# Redesigning a minibinder for a RimJ/RimL acetyltransferase

A lone tryptophan sits on a strand of the binding site studied here, which also takes in neighbouring helices and loops. The target is a RimJ/RimL family protein N-acetyltransferase from Alphaproteobacteria. All structures and outcomes below were predicted by a model, and none was measured.

Target sequence: MVSRLETDRLVLREWRDEDRPAFAAMNTDPEVMRYFPALLTEEQSNALVDRITGHFLEHGFGLWALEEKESGEFFGFTGFQTCPPHYPLTGELEIGWRLARTHWRRGLAFEAASACLDWIWANSEWPRIVSFTAEINEPSWRLMAKLGLEIRPELAFDHPALKENSPLRRHVVYAKDRPQ

Starting binder: MSRVEKQERFLLQIYGEEELKELLRSMMRSNGINVDNEEDFEKNMDKYIKYLFEIIDHLLLSPT

The two are predicted to dock like this:
């Protein structure tokens, strides 16, 4: 059972099979995937949706599908994923997002992620939320700061899935402790 | 197709064969495996394919 969130302009909802083609299109957009090591095939994109769905089944929350109320259009995801074993931030809960280029620079990621943060504090016992990305992904870590997360230099790491000379390798970490 | 075969296929699309082997050796080396020993490298491949897959799979859903 998956909670549905609403904001002024958005519905954060369960994923639908109808979302898969639009998500696959986003994952072949070089600008959307600019700070990632590769574009994805349709098969790879669908596998990510399966993992997102599995996370919801296991935890009761996850990376929600984003729908714009006015148009009914699916345009990406926002929400949480747990960090896997043998990872620098194993055991942490990460907030993240990915929006189609047509929906950038309209404040939608901030609106959705703010609702997610409010939801997780009210509906879980997690002591903190992290978010992390390549150091060169300035638009994304500026959003982390705008959401009220603070940089944690002691948690910064070189991503083990990226080779040593990759410009994407160094990751910055932002975090927000549960409000008292 | 087995889960490991699917995982390896995915990783090969992202890295290519040479880079994938370099990353697997690097991860193994960091965990104390003697990657200069071909037998040790080969017997650990499936495990480290799984580990690398889980890490990259998480990365691919990180903030954009």
């Amino acid at each position: 059972m998956v909670s549905r969130l609403e904001t002024d302009r958005l519905v954060l909802r369960e994923w639908r099979d109808e979302d898969r083609p639009a998500f696959a299109a986003m994952n072949t957009d070089p600008e959307v995937m600019r700070y990632f090591p590769a574009l994805l095939t349709e098969e790879q994109s669908n596998a990510l949706v399966d993992r997102i769905t599995g996370h919801f089944l296991e935890h009761g929350f996850g990376l929600w599908a984003l729908e714009e109320k006015e148009s009914g259009e699916f345009f990406g995801f926002t929400g949480f994923q747990t960090c896997p074993p043998h990872y620098p931030l194993t055991g942490e809960l990460e907030i993240g997002w990915r929006l189609a280029r047509t929906h950038w620079r309209r404040g939608l990621a901030f609106e959705a992620a703010s609702a997610c943060l409010d939801w997780i504090w009210a509906n879980s016992e997690w002591p903190r939320i992290v978010s992390f990305t390549a150091e060169i992904n300035e638009p994304s870590w500026r959003l982390m700061a705008k959401l009220g997360l603070e940089i944690r230099p002691e948690l910064a790491f070189d991503h083990p899935a990226l080779k040593e000379n990759s410009p994407l390798r160094r990751h910055v970490v932002y975090a927000k402790d549960r409000p008292q | 197709m087995s889960r490991v075969e699917k995982q390896e296929r995915f990783l090969l699309q992202i890295y290519g064969e040479e880079e994938l082997k370099e990353l697997l050796r690097s991860m193994m080396r960091s965990n104390g495996i003697n990657v200069d020993n071909e037998e040790d490298f080969e017997k650990n491949m499936d495990k480290y394919i799984k580990y690398l897959f889980e890490i990259i799979d998480h990365l691919l859903l990180s903030p954009t």

The 64-residue binder began with three helices and a short C-terminal tail. Edits always refer to binder residues.

## Round 1: F10L+E19Q+Y51W+I56A

This variant came out behind the starting design in the prediction. Shrinking F10 in helix 1 and I56 in helix 3 loosened their packing on target Q44 and A161, respectively, which may have caused the drop. Binder Q19 and W51 kept their predecessors' partners, target K163 and H86.

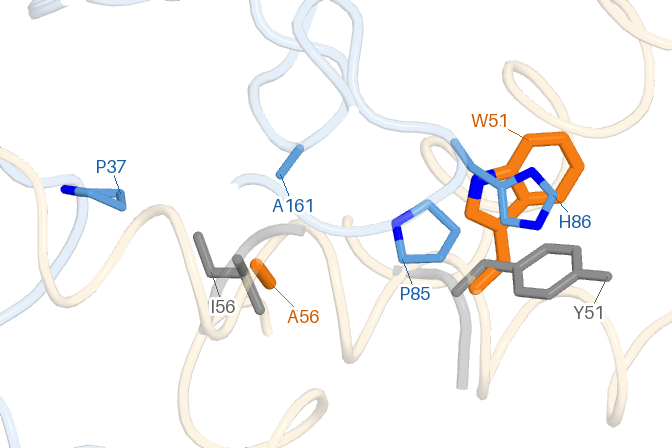
Y51W and I56A near target H86 and A161, with old side chains gray, new ones orange and target residues blue. The close-ups each come from a single predicted structure, whose polar contacts are dashed; the text goes by what most predictions agree on, which may be fewer bonds.

## Round 2: Y15W+L59W+L61H

The prediction put this combination far behind, with no reliable binding pose. Binder Y15 had hydrogen-bonded to the backbone of target A161. In helix 3, L59 had rested on target P37, H159 and L162, and L61 among target L48, I52, L63 and F77. Bulky tryptophans or a polar histidine in that oily pocket could each have been responsible.

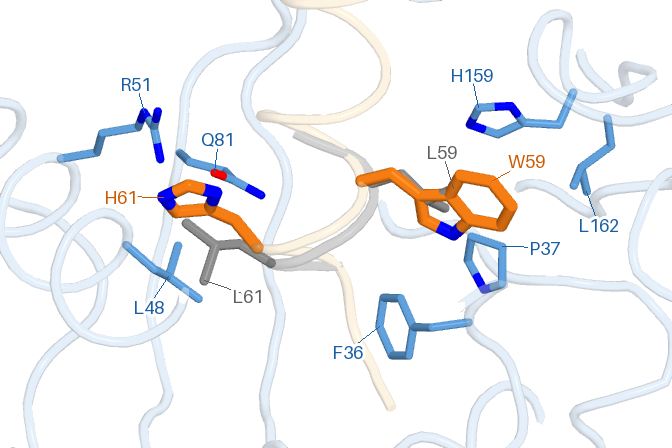
L61H and L59W with target F36, P37, L48, R51 and L162.

## Round 3: Q13A+L60Q+S62Q+T64V

These edits fell behind, and the pose shifted. Binder A13 could not keep the hydrogen bond to target Q44. Polar Q60 left target L40 and L48 to bond with S131 and nearby backbone. In the tail, Q62 made only glancing contacts, while V64 gave up bonds to target W97 and settled on P139.

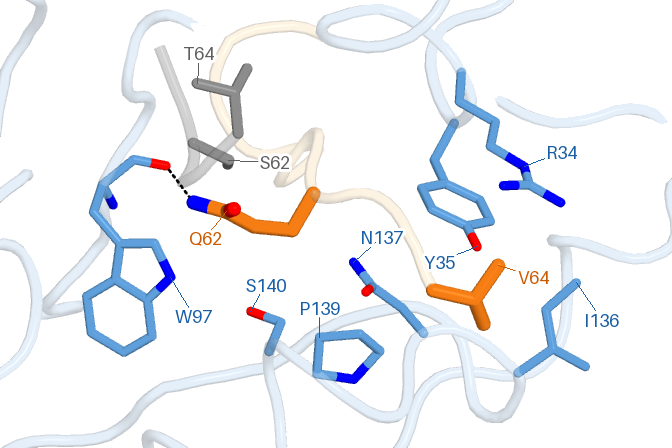
T64V and S62Q near target W97, N137 and P139, with the old binder laid onto the new pose.

## Round 4: L23P+Y51Q+L59M

The variant trailed the starting design. Binder M59 kept leucine's partners, and Q51 added a hydrogen bond to target H86. Helix 1, however, lost polar contacts with target E43, Q44 and A161. Proline at binder position 23 touched target A161 but may have distorted helix 2.

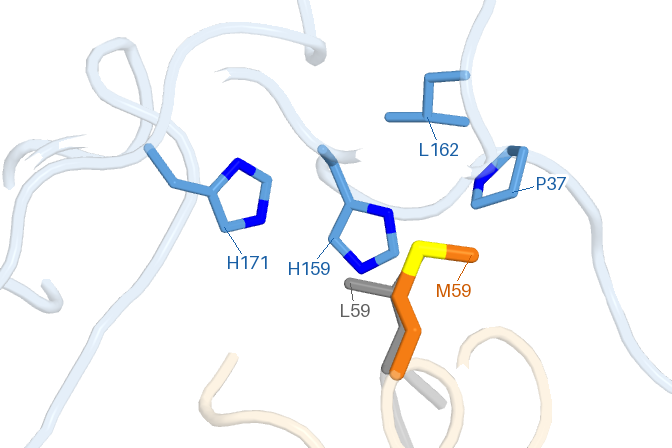
L59M with target P37, H159, L162 and H171.

## Round 5: F10S+P63I

This pair came out about level and was not kept. Binder S10 lost contact with target Q44, while I63 in the tail stayed on target G96 and W97 but left M144. A new backbone hydrogen bond from binder S62 to target R98 may have offset the losses.

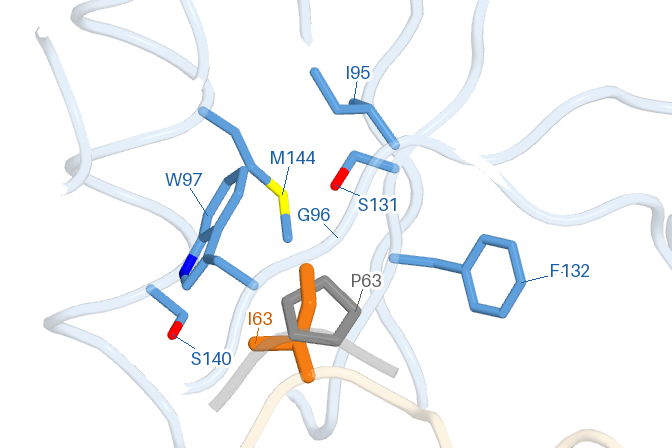
P63I with target G96, W97 and M144.

## Round 6: E19D+L52Y+P63H

The model placed this set behind. Binder D19 formed a salt bridge with target K163, Y52 bonded to the backbone of target P160 and A161, and H63 bonded to target I95, S131 and S140. Yet binder I56 left target A161, and T64 lost a bond to W97. Polar groups must shed water to pair up, so added hydrogen bonds need not be a net gain.

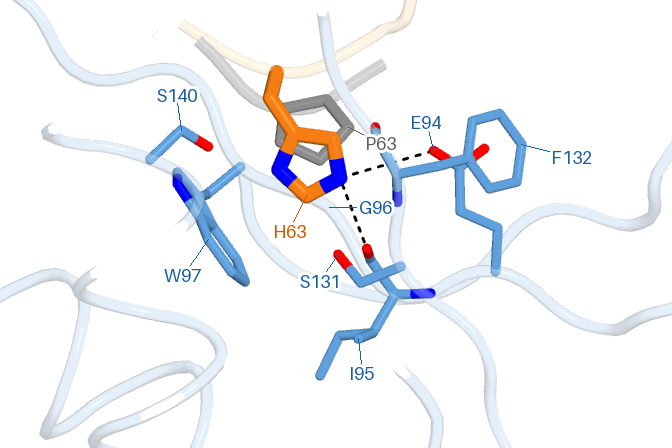
P63H with target I95, W97, S131 and S140.

## Round 7: Y51R+H58N+L61I

Together, these helix 3 edits finished behind. The binder's R51 still touched target H86. The smaller N58 kept target Y87 and E94 but lost histidine's packing on Q81, C83, P84 and F132. Binder I61, branched nearer the backbone than leucine, no longer reached target L48, R51 or I52. Poorer filling of both sites is a plausible cause.

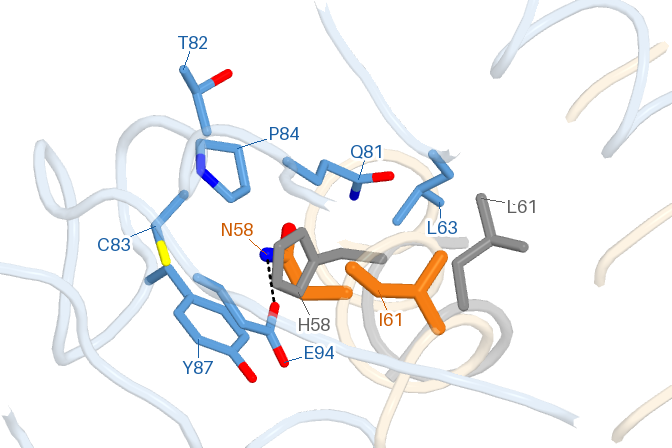
H58N and L61I with target L63, Q81, P84, Y87 and E94.

## Round 8: Q13I+Y51L+L59F

This combination came out ahead and became the best design so far. Binder F59 kept target P37, H159 and L162 and added F36 and H171, suggesting that a flat ring filled this ring-lined hollow better. Binder L51 stayed on target H86. I13 gave up the hydrogen bond to target Q44, but the backbone of binder F10 gained one.

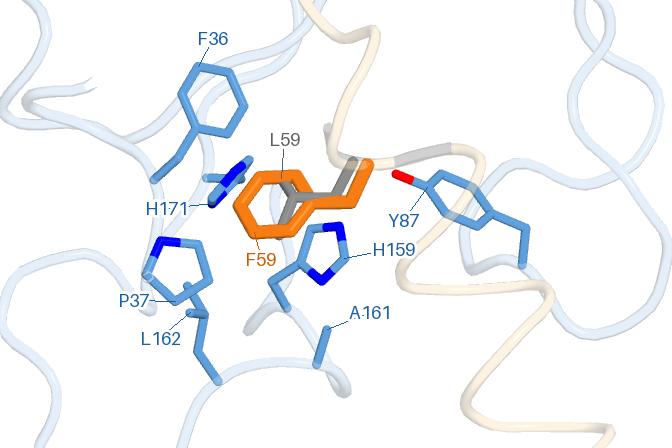
L59F with target F36, P37, H159, L162 and H171.

## Round 9: F10S+P63S+T64S

The serines moved ahead in the prediction and were carried forward. Binder S63 hydrogen-bonded to the backbone of target W97, which proline's side chain cannot do. S64 kept bonds to target W97, R98 and N137, and S10 traded packing on target Q44 for a side-chain hydrogen bond. F10S had been part of a level result in round 5, so the tail may have mattered more.

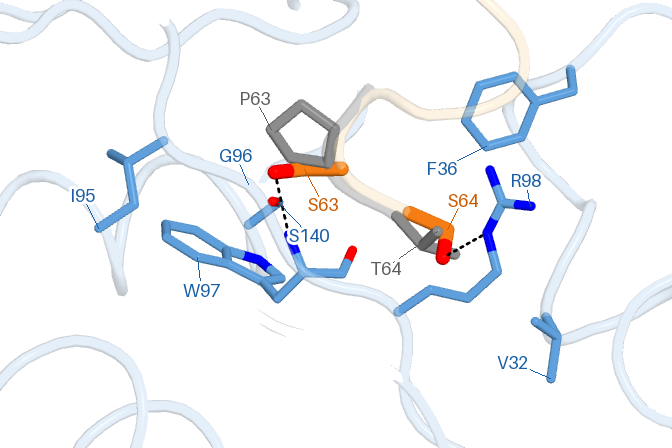
T64S and P63S with target F36, G96, W97 and R98.

## Round 10: S10R+I13W+I14T+L60I

This variant landed far behind the best design so far. In helix 1, R10 lost target Q44, T14 lost target A38, and W13 only grazed the surface. Binder I60 kept target L40, L48 and R98 but not F36. The loosening of helix 1 may explain much of the fall.

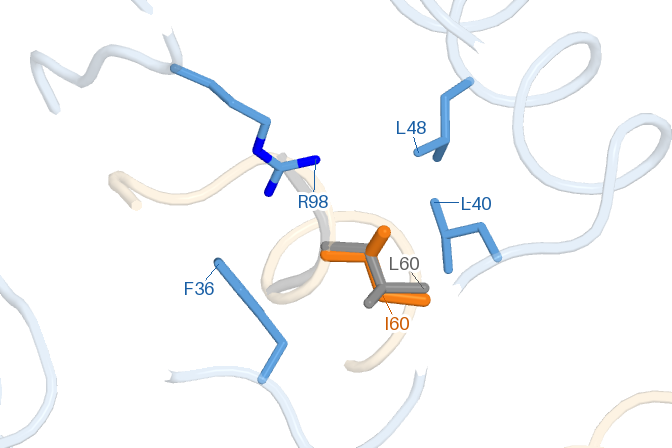
L60I with target F36, L40, L48 and R98.

## Round 11: S10F+L52F+E54D+D57T

The prediction put these edits ahead, and all were kept. Binder D54 formed a salt bridge with target R51, which E54 had not engaged. T57 replaced its predecessor's salt bridge with a hydrogen bond to that arginine and added packing on target L48. The charge pairing thus moved one turn along helix 3, perhaps allowing a closer fit. Binder F10 covered target Q44 and A47, and F52 stayed on A161.

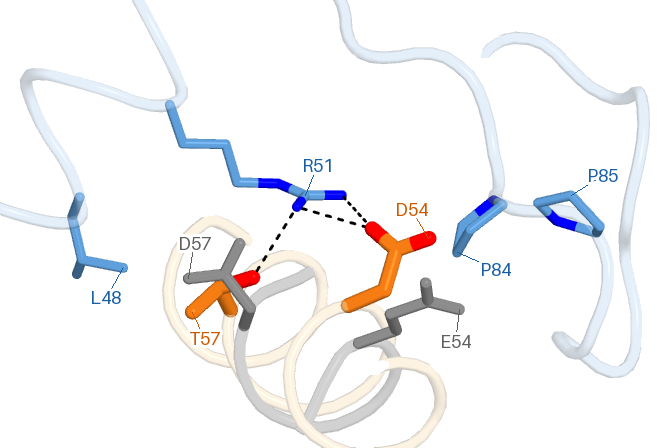
D57T and E54D with target L48, R51 and P84.

## Round 12: F10L+F59Y

This pair came out far behind. Binder L10 slipped from target Q44 and A47 to E43. Y59 kept most of phenylalanine's partners but lost target H171, and its hydroxyl found no hydrogen bond. Burying an unpaired hydroxyl could be costly, though F10L had also featured in a losing variant in round 1.

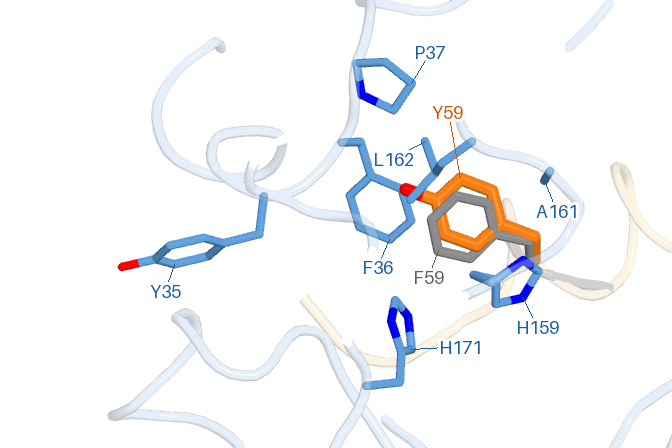
F59Y with target F36, P37, H159, L162 and H171.

## Round 13: L60Y+L61V

The model ranked this variant behind. Binder Y60 reached further, to target M33, P37 and the backbone of A38, while the shorter V61 lost target R51 and F77. The wider reach at one position may not have repaid an underfilled pocket at the next.

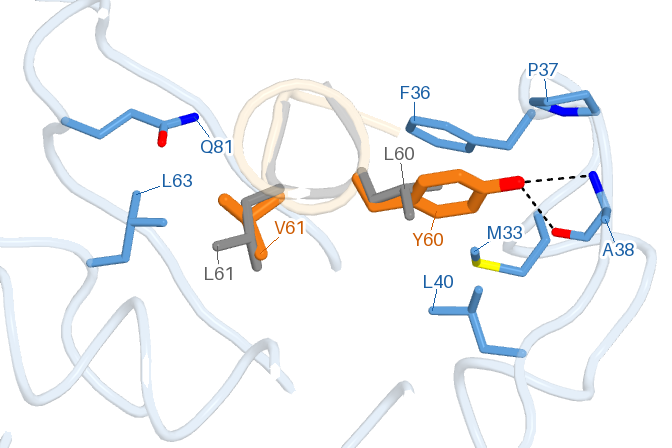
L61V and L60Y with target M33, P37, A38, L40 and L63.

## Round 14: I13L+L23W+L60E

These edits ended far behind, and the model could not place the binder with confidence. Binder I13 and L23 had only brushed the target, whereas L60 had lain against target F36, L40 and L48. A negative charge on that hydrophobic patch is the likeliest cause, although it was not tested alone.

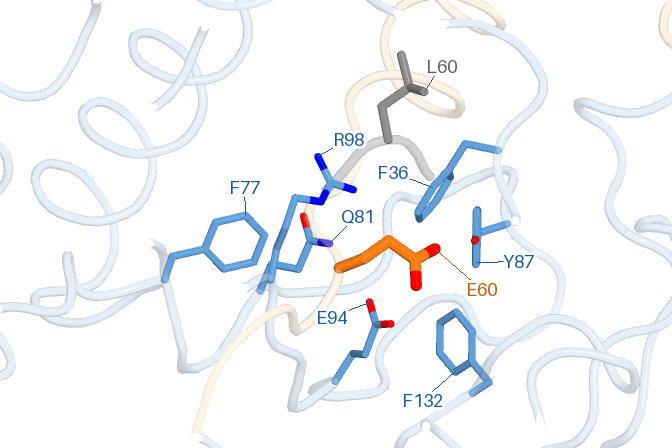
L60E near target F36, E94 and R98, with the variant laid onto the earlier design's pose.

## Round 15: D40V+I56V

This pair came out ahead and became the best design so far. The contacts do not explain why. Both positions lie in helix 3, where 40 had no lasting contact and 56 only skimmed target A161, before and after. Binder H58 gained packing on target F132 but lost hydrogen bonds to Q81 and T82.

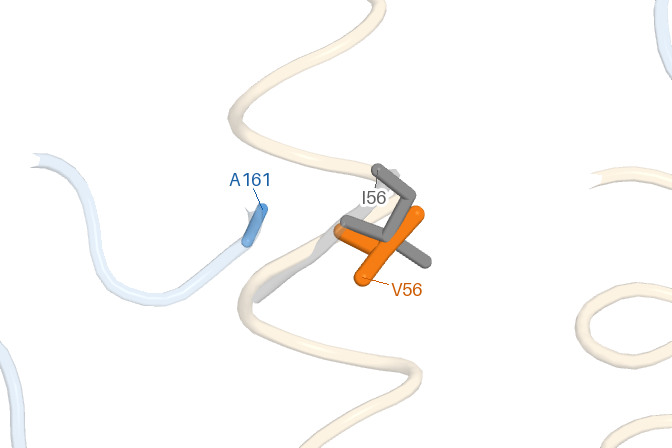
I56V beside target A161.

## Round 16: M45L+I55V

The prediction barely moved, so neither helix 3 edit was adopted. Binder position 45 stayed clear of the target, and V55 rested on target Y87 as isoleucine had, which fits the small effect of trimming it.

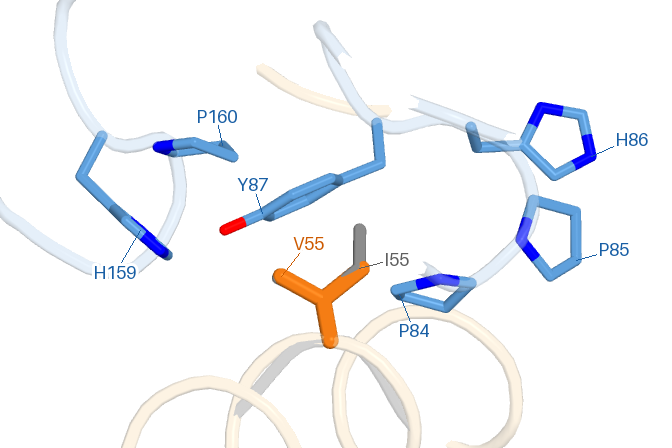
I55V with target H86, Y87 and P160.

## Round 17: T57D+S62Y+S63F

This set dropped far behind. Binder D57 regained its salt bridge with target R51 but left L48. Y62 lost serine's hydrogen bonds to target E94 and R98, and F63 abandoned target W97 for Y35, F36 and T133. The large rings made new contacts but probably pulled the tail out of its polar network.

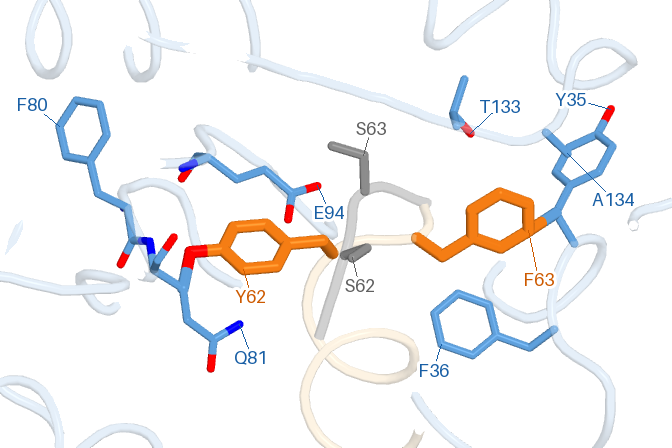
S62Y and S63F with target Y35, F36, Q81, E94 and T133.

## What the predictions favor

The best design overall came from round 15 and finished far ahead of the start, with a confidently predicted interface. It carried Q13I+D40V+Y51L+L52F+E54D+I56V+D57T+L59F+P63S+T64S.

Final sequence: MSRVEKQERFLLIIYGEEELKELLRSMMRSNGINVDNEEVFEKNMDKYIKLFFDIVTHFLLSSS

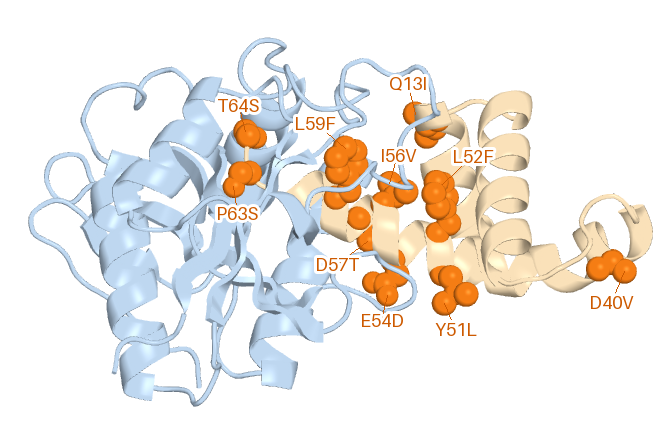
The final complex, with the target pale blue, the binder pale orange and side chains that differ from the start as orange spheres.

Edits always came in groups, so preferences at single positions are inferences. The end of helix 3 and the tail carried most of the modelled interface. The predictions favor binder H58 between target Q81, Y87 and E94, and phenylalanine at 59 against target F36, P37 and L162. They favor leucines at 60 and 61, on the hydrophobic surface formed by target L40, L48, I52, L63 and F77.

Around this core, they favor aspartate at binder position 54 and threonine at 57 facing target R51, and small, polar serines at 62 to 64 bonding to target E94, W97 and R98. Helix 1 did well with phenylalanine or serine at 10 beside target Q44, and with Y15 on target A161.

The predictions argue against polar or charged side chains at binder position 60, and against replacing L61, even with isoleucine or valine. They also disfavor a smaller residue at 58, tyrosine or tryptophan at 59, and bulky rings in the tail.